User: How can a small helical binder grip a site that mixes positive charges, exposed aromatic rings and loops with open backbone groups? The protein in question is a DUF123 domain-containing protein from the TACK group of archaea.

The target sequence is: MKNMDASAVSGLSAGGVYILMLFLSKEVELTIGKLGKQRFSRGYYMYTGSALGKGATSLKHRIARHLRKEKRLFWHIDYFLADENVSVEAVIVAQTSKRLECNVNSHIKNMSAAKVLVNGFGASDCAKNCGSHLLYFPEIEDADCLVRGLVEYLNSVGNVCVVVVD

The starting binder, a 71-residue minibinder, is: QSYEEVPQSVKEIGREFLAREKAKGDPPTERSLDEFFEAKAATNPDGARAAEAFMEFLDDFVDAFDEEQRQ

The predicted pose of the binder on its target:
């Protein structure tokens, strides 16, 4: 079980869009629910989601669940996060009442040389038909510049918070 | 406190969500879960409690649902 400092997300009082900054330490093959067996290259990934509810469906509870290692495989992202070679490096949040996860995902896809490795990942009911909410960045060796660019964009979306996970 | 202490009416709402999502054939999305429970919170006095219980005891809800499906 990974333990993230619970205080890191405790200030999240509203809903919003969030991005998990992920690192996969080696190439793996994973079964992703009904999408079947998929191959994932070593490197950096970003997963975009949203939570606009209150209480248990709130942003802070959603993020806390994603950071917990022992859980049922429910969403596509659960299958990816369950692999021991995947680590959550940071969580970037934009608090907003608007359902903008597809817009945000599309922006991230256009920010850099992002690749989609698994079509349909986390996007089965996306109104904008985004293709995938899990993006791979094959040319990134250091995520700082990408994160700073993302934060600059997200300031136009809502109140931004960055939580570095160690 | 514990899944066993969750009222049956609340457990039934969680079961309803899982059954609805299974009938669709795709895994639930974050959006489909949020929309279901937001609607329940607006129309059912147990709705907000159901959302809380479901997310807190997700593994138990899924286990109970899967066991039900095997019978």
């Amino acid at each position: 079980m990974k333990n993230m400092d619970a205080s890191a997300v405790s200030g999240l009082s509203a809903g919003g869009v969030y991005i998990l900054m992920l690192f996969l330490s080696k190439e793996v093959e994973l079964t992703i629910g009904k999408l079947g067996k998929q191959r994932f290259s070593r490197g950096y990934y970003m997963y975009t989601g949203s939570a606009l509810g209150k209480g248990a469906t709130s942003l802070k509870h959603r993020i806390a669940r994603h950071l917990r290692k022992e859980k049922r495989l429910f969403w596509h992202i659960d299958y990816f996060l369950a692999d021991e070679n995947v680590s959550v490096e940071a969580v970037i949040v934009a608090q907003t009442s608007k359902r903008l996860e597809c817009n945000v995902n599309s922006h991230i896809k256009n920010m850099s040389a992002a690749k989609v490795l698994v079509n349909g990942f986390g996007a089965s009911d996306c109104a904008k038909n985004c293709g995938s909410h899990l993006l791979y960045f094959p040319e990134i060796e250091d995520a700082d510049c990408l994160v700073r660019g993302l934060v600059e964009y997200l300031n136009s979306v809502g109140n931004v918070c960055v939580v570095v996970v160690d | 406190q514990s899944y066993e202490e969750v009222p049956q009416s609340v457990k039934e709402i969680g079961r309803e969500f899982l059954a609805r999502e299974k009938a669709k054939g795709d895994p639930p999305t974050e959006r489909s879960l949020d929309e279901f429970f937001e609607a329940k919170a607006a129309t059912n006095p147990d709705g907000a409690r159901a959302a809380e219980a479901f997310m807190e005891f997700l593994d138990d809800f899924v286990d109970a649902f899967d066991e039900e499906q095997r019978q």

Reply: It has to cover greasy surface while finding partners for the polar groups it takes out of water. Every structure and binding effect discussed here is computed, and none is measured.

In the starting model, binder F17, L18, L33, F54, L58 and V62 gather around target F74. Binder acids pair with the target's arginines R62, R68, R72 and R99.

User: What does E52D, in the binder's third helix, do?

Reply: Predicted affinity is higher. E52 only rests against target A56, whereas D52 hydrogen-bonds to target T57 and the backbone of A56 and T57. The shorter side chain probably holds its carboxylate where this loop can donate hydrogen bonds. This design becomes the running best.

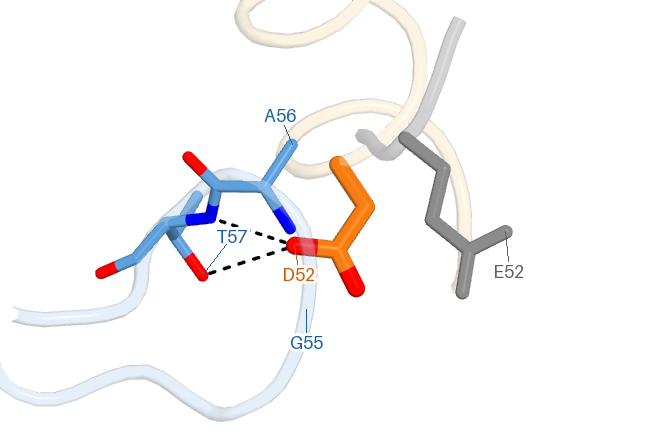
E52D is shown beside target G55, A56 and T57, with the old side chain gray, the new one orange and target residues blue. Only one of the repeated predictions is pictured each time, with dashes for its possible hydrogen bonds; the discussion ignores those that don't recur across predictions.

User: What about T29W, in the loop before the second helix?

Reply: It is expected to reduce affinity, so T29 stays. Tryptophan spreads over target G122, A123, C126 and H133 and bonds to the G122 backbone, but gives up threonine's hydrogen bond to target D125. The extra surface apparently does not make up for that small polar fit.

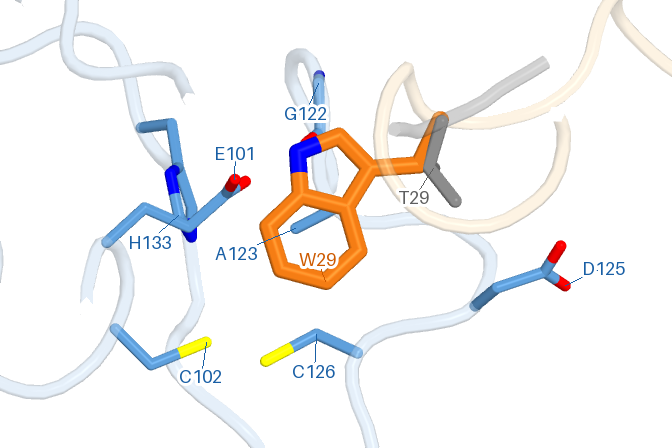
T29W is shown with target G122, A123, D125, C126 and H133.

User: How does M55N, in the third helix, fare?

Reply: Predicted affinity is much higher. Methionine lies against target A56, T57 and W75, while asparagine hydrogen-bonds to target S58 and R62. A compact amide seems to satisfy polar groups that methionine could only cover. The running best now carries D52 and N55.

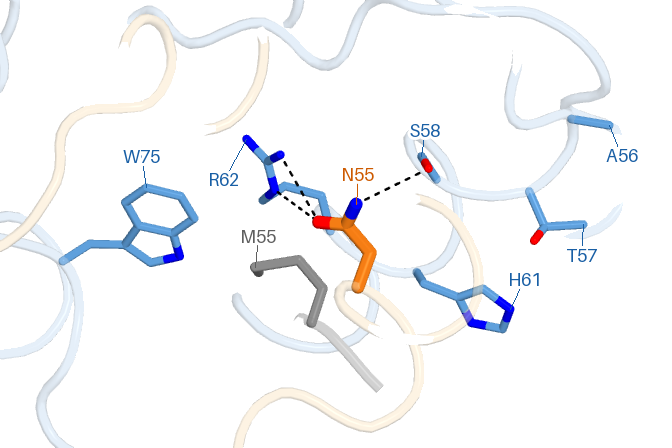
M55N is shown with target A56, T57, S58, R62 and W75.

User: What happens with D52R, back at position 52?

Reply: This trial gives lower predicted affinity. In the running best, D52 hydrogen-bonds to the target's backbone from A56 to S58, and to T57 and S58 themselves. Arginine merely touches target G55. As a long hydrogen-bond donor, it is probably ill suited to a loop that offers donors of its own. D52 is kept.

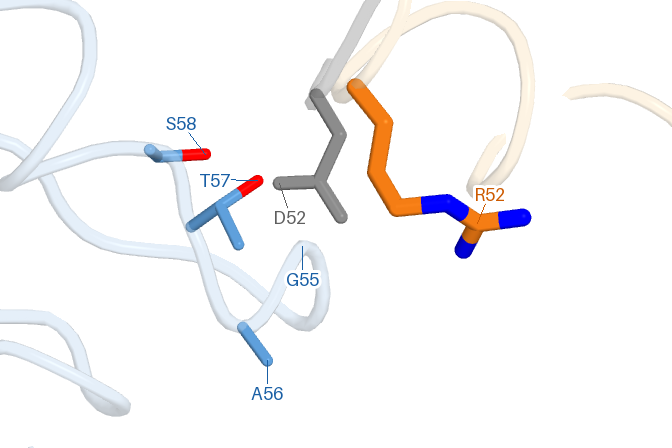
D52R is shown with target G55, A56, T57 and S58.

User: And P27Y, in the loop after the first helix?

Reply: Predicted affinity is essentially unchanged. Proline touches target H76, and tyrosine adds target G33, K34 and a hydrogen bond to Y79. These contacts do not explain the lack of gain, and the edit is not carried forward.

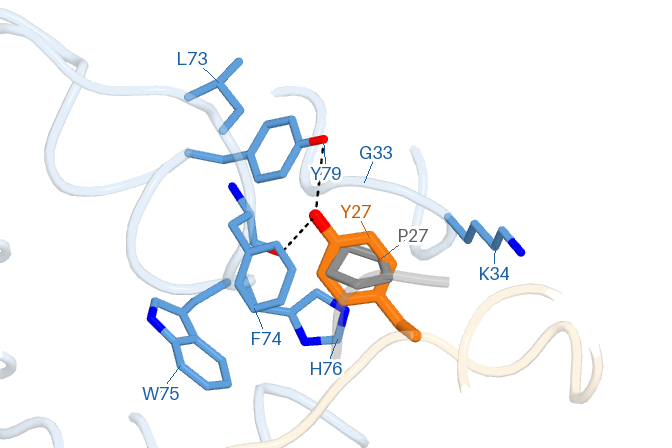
P27Y is shown with target G33, K34, H76 and Y79.

User: What comes of E56Q, in the third helix?

Reply: It is expected to leave affinity about the same. Both side chains lean on target H61, which suggests that the charge matters little here. E56 remains.

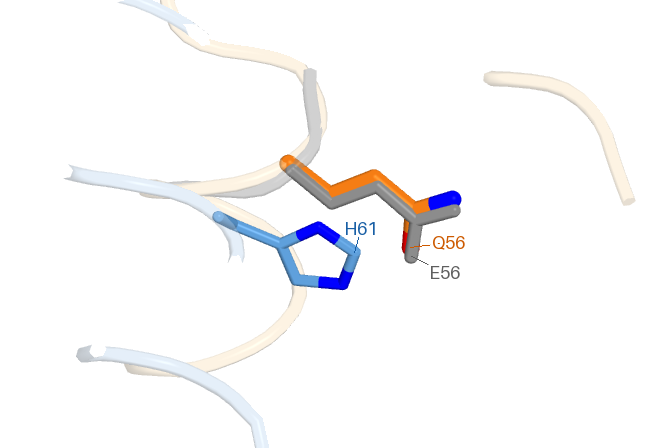
E56Q is shown beside target H61.

User: How about P27D, in the loop again?

Reply: The edit is expected to enhance affinity. Where proline only touches target H76, aspartate hydrogen-bonds to it and to the backbone of target K34, while also contacting G33. Tyrosine covered these same residues without benefit, so the new hydrogen bonds are the likelier cause. D27 joins D52 and N55 in the running best.

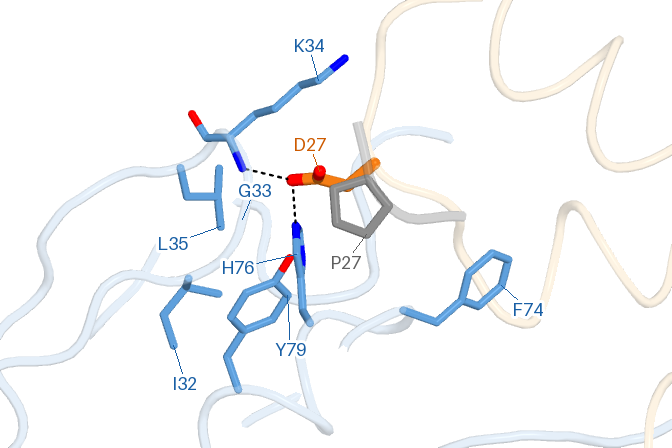
P27D is shown with target G33, K34 and H76.

User: What does L33F do in the second helix?

Reply: There is no real change in predicted affinity. Either hydrophobic side chain sits against target W75. Binder F17 and F54 gain contact with target F74, while binder D34 loses its salt bridge to target R62, and these shifts may cancel. Leucine stays.

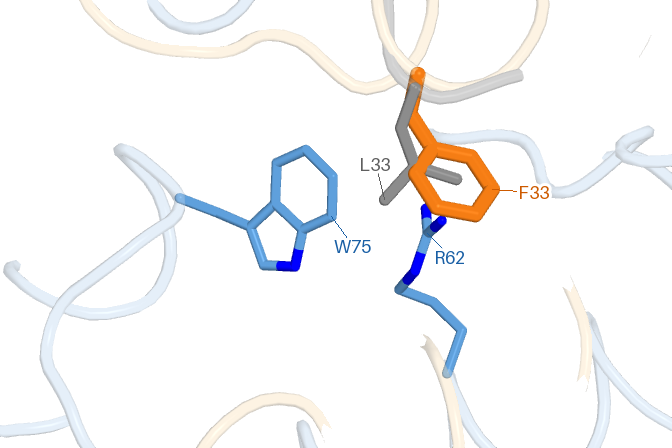
L33F is shown with target R62 and W75.

User: What about N55Y, in the third helix?

Reply: It is expected to reduce affinity sharply. Tyrosine still hydrogen-bonds to target R62 and touches A56, R65 and W75, but the bond to target S58 is gone. Binder D34 also loses its hold on target S50, A51 and L52, suggesting that the ring displaces the binder. Both methionine and tyrosine fare far worse than asparagine, which is retained.

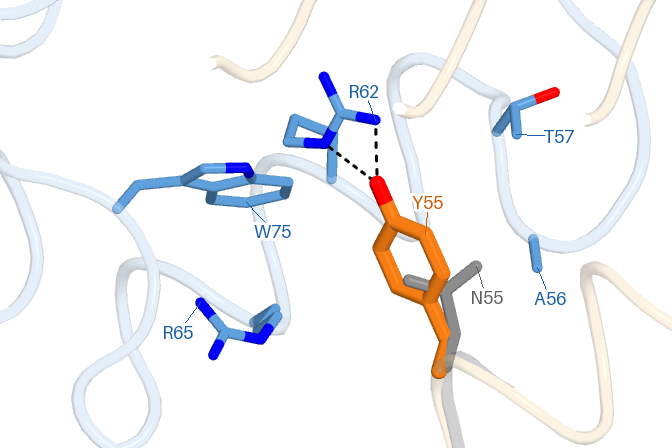
N55Y is shown with target A56, R62, R65 and W75, with the old binder laid onto the new pose.

User: How does D63G, late in the third helix, turn out?

Reply: Predicted affinity holds about level. Glycine scarcely reaches target R72, and the salt bridges to it from binder D63 and D66 disappear. Those pairs may be too exposed to water to contribute much. The running best keeps D63.

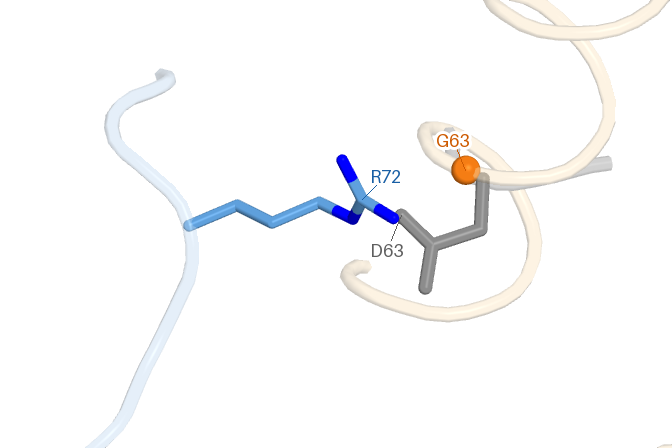
D63G is shown beside target R72.

User: And E35D, in the second helix?

Reply: No appreciable effect on affinity is expected. Glutamate only grazes target R99, while aspartate forms a salt bridge with it. Binder E38 already pairs with that arginine, so another acid may add little. The edit is set aside.

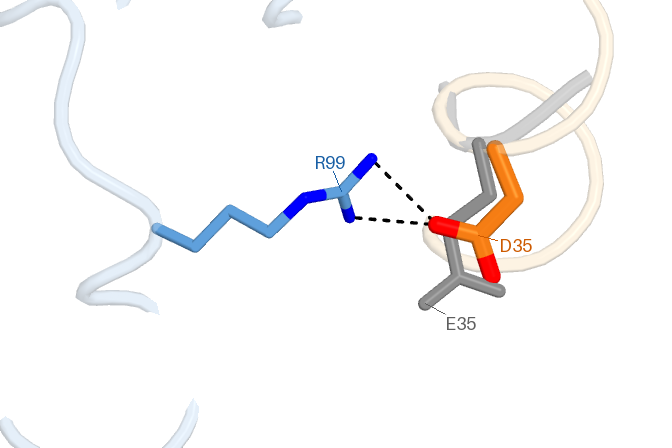
E35D is shown beside target R99.

User: What does A48N do, early in the third helix?

Reply: Predicted affinity is similar. Like alanine, asparagine rests on target K54, and its amide finds no hydrogen-bond partner on the target. A48 stays.

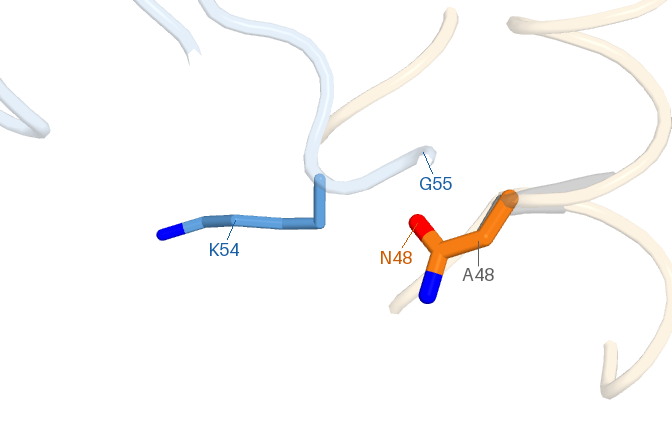
A48N is shown with target K54 and G55.

User: What about E30H, at the start of the second helix?

Reply: Affinity is expected to stay much as it is. Histidine keeps the hydrogen bonds to target Y18 and Y47, but loses the salt bridge to R62 and the bond to the S50 backbone. The negative charge appears dispensable, though the running best retains E30.

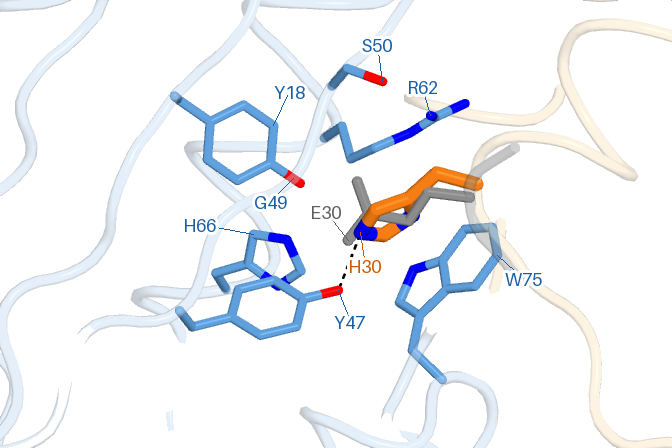
E30H is shown with target Y18, Y47, S50, R62 and W75.

User: How does V62A, in the third helix, compare?

Reply: Predicted affinity is about equal. Valine touches target F74, whereas alanine contacts target R72 and hydrogen-bonds to it through the binder's backbone. Binder L18, P28 and L58 still cover F74, perhaps making the loss tolerable. V62 is kept.

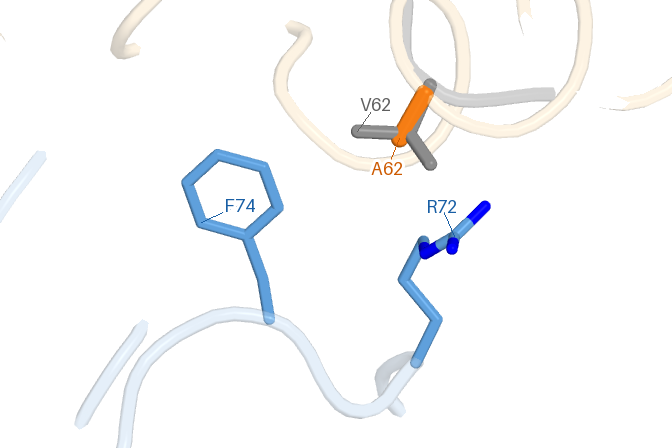
V62A is shown with target R72 and F74.

User: And L58M, in the same helix?

Reply: It makes little difference to predicted affinity. Methionine lies against target R65, F74 and W75 just as leucine does, so either medium-sized hydrophobic side chain seems to serve. Leucine remains.

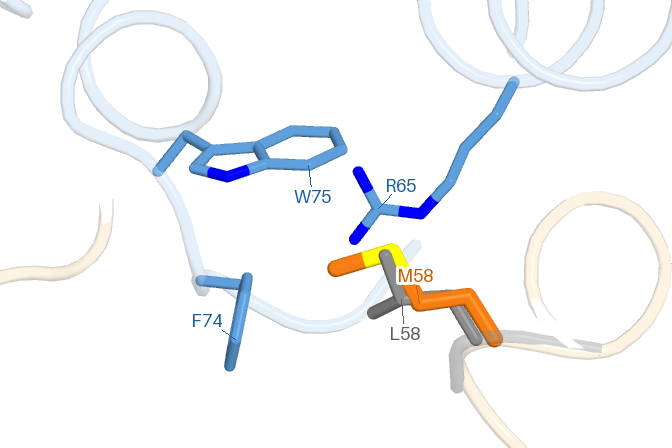
L58M is shown with target R65, F74 and W75.

User: What happens with E38W, in the second helix?

Reply: Predicted affinity hardly moves. Tryptophan gives up the salt bridge to target R99 and extends from target L52 across G53 and K54. Binder E35 takes over the pairing with R99, which may cushion the loss. The edit is not adopted.

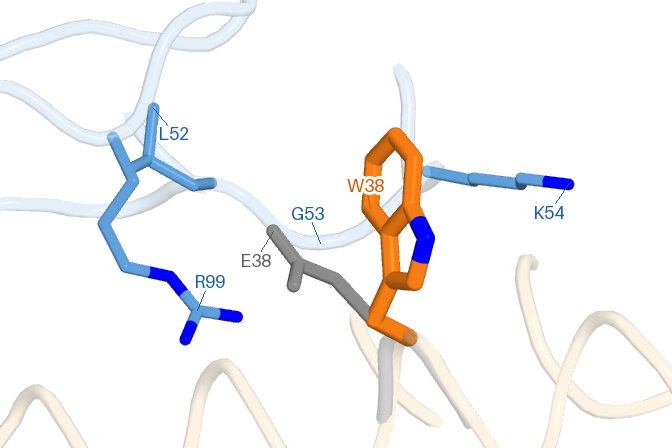
E38W is shown with target L52, G53, K54 and R99.

User: What does E30M do, back at the start of that helix?

Reply: It is expected to leave affinity roughly unchanged. Methionine loses glutamate's hydrogen bonds and salt bridge, yet nestles among target Y18, Y47, G49, R62 and W75. Since glutamate, histidine and methionine fare alike, filling this space may matter more than any particular polar bond. E30 stays.

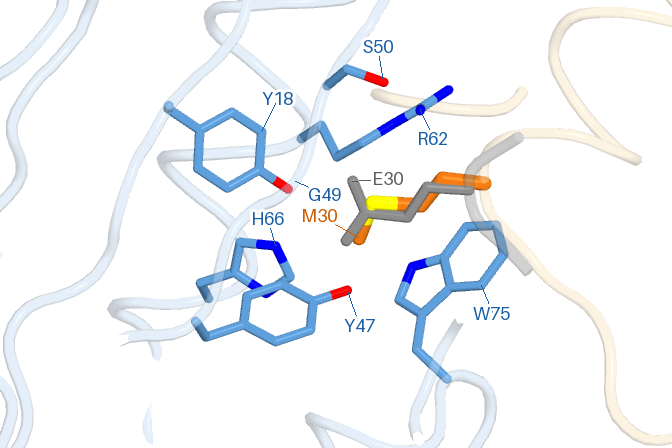
E30M is shown with target Y18, Y47, G49, R62 and W75.

User: Which design is best overall?

Reply: The one carrying E52D, M55N and P27D. Its predicted affinity is far higher than that of the starting binder, and its interface is modelled with confidence.

Its sequence is: QSYEEVPQSVKEIGREFLAREKAKGDDPTERSLDEFFEAKAATNPDGARAADAFNEFLDDFVDAFDEEQRQ

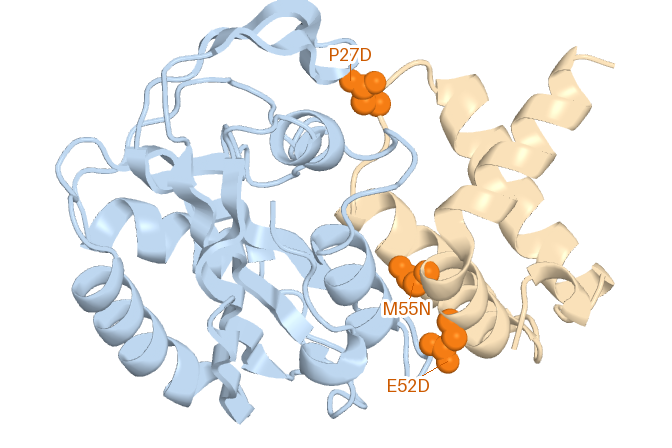
The whole final complex is shown with the target pale blue, the binder pale orange and the side chains that differ from the start as orange spheres.

User: So what does this target want from a binder?

Reply: The predictions favor short polar side chains placed to hydrogen-bond. They point to asparagine at binder position 55 for target S58 and R62, aspartate at 52 for target A56 to S58, and aspartate at 27 for target H76 and the K34 backbone. They also favor keeping threonine at 29, beside target D125.

Hydrophobic residues at binder 18, 28, 33, 58 and 62 cover target F74 and W75, and the swaps tried at 33, 58 and 62 are tolerated. Position 30 accepts charged, polar or nonpolar side chains. Binder D34 and D59 pair with target arginines in the model, but no trial changes them.

The predictions argue against methionine or tyrosine at 55, arginine at 52 and tryptophan at 29. Extra bulk at 27 or 38, or another salt bridge to target R99, brings no predicted gain.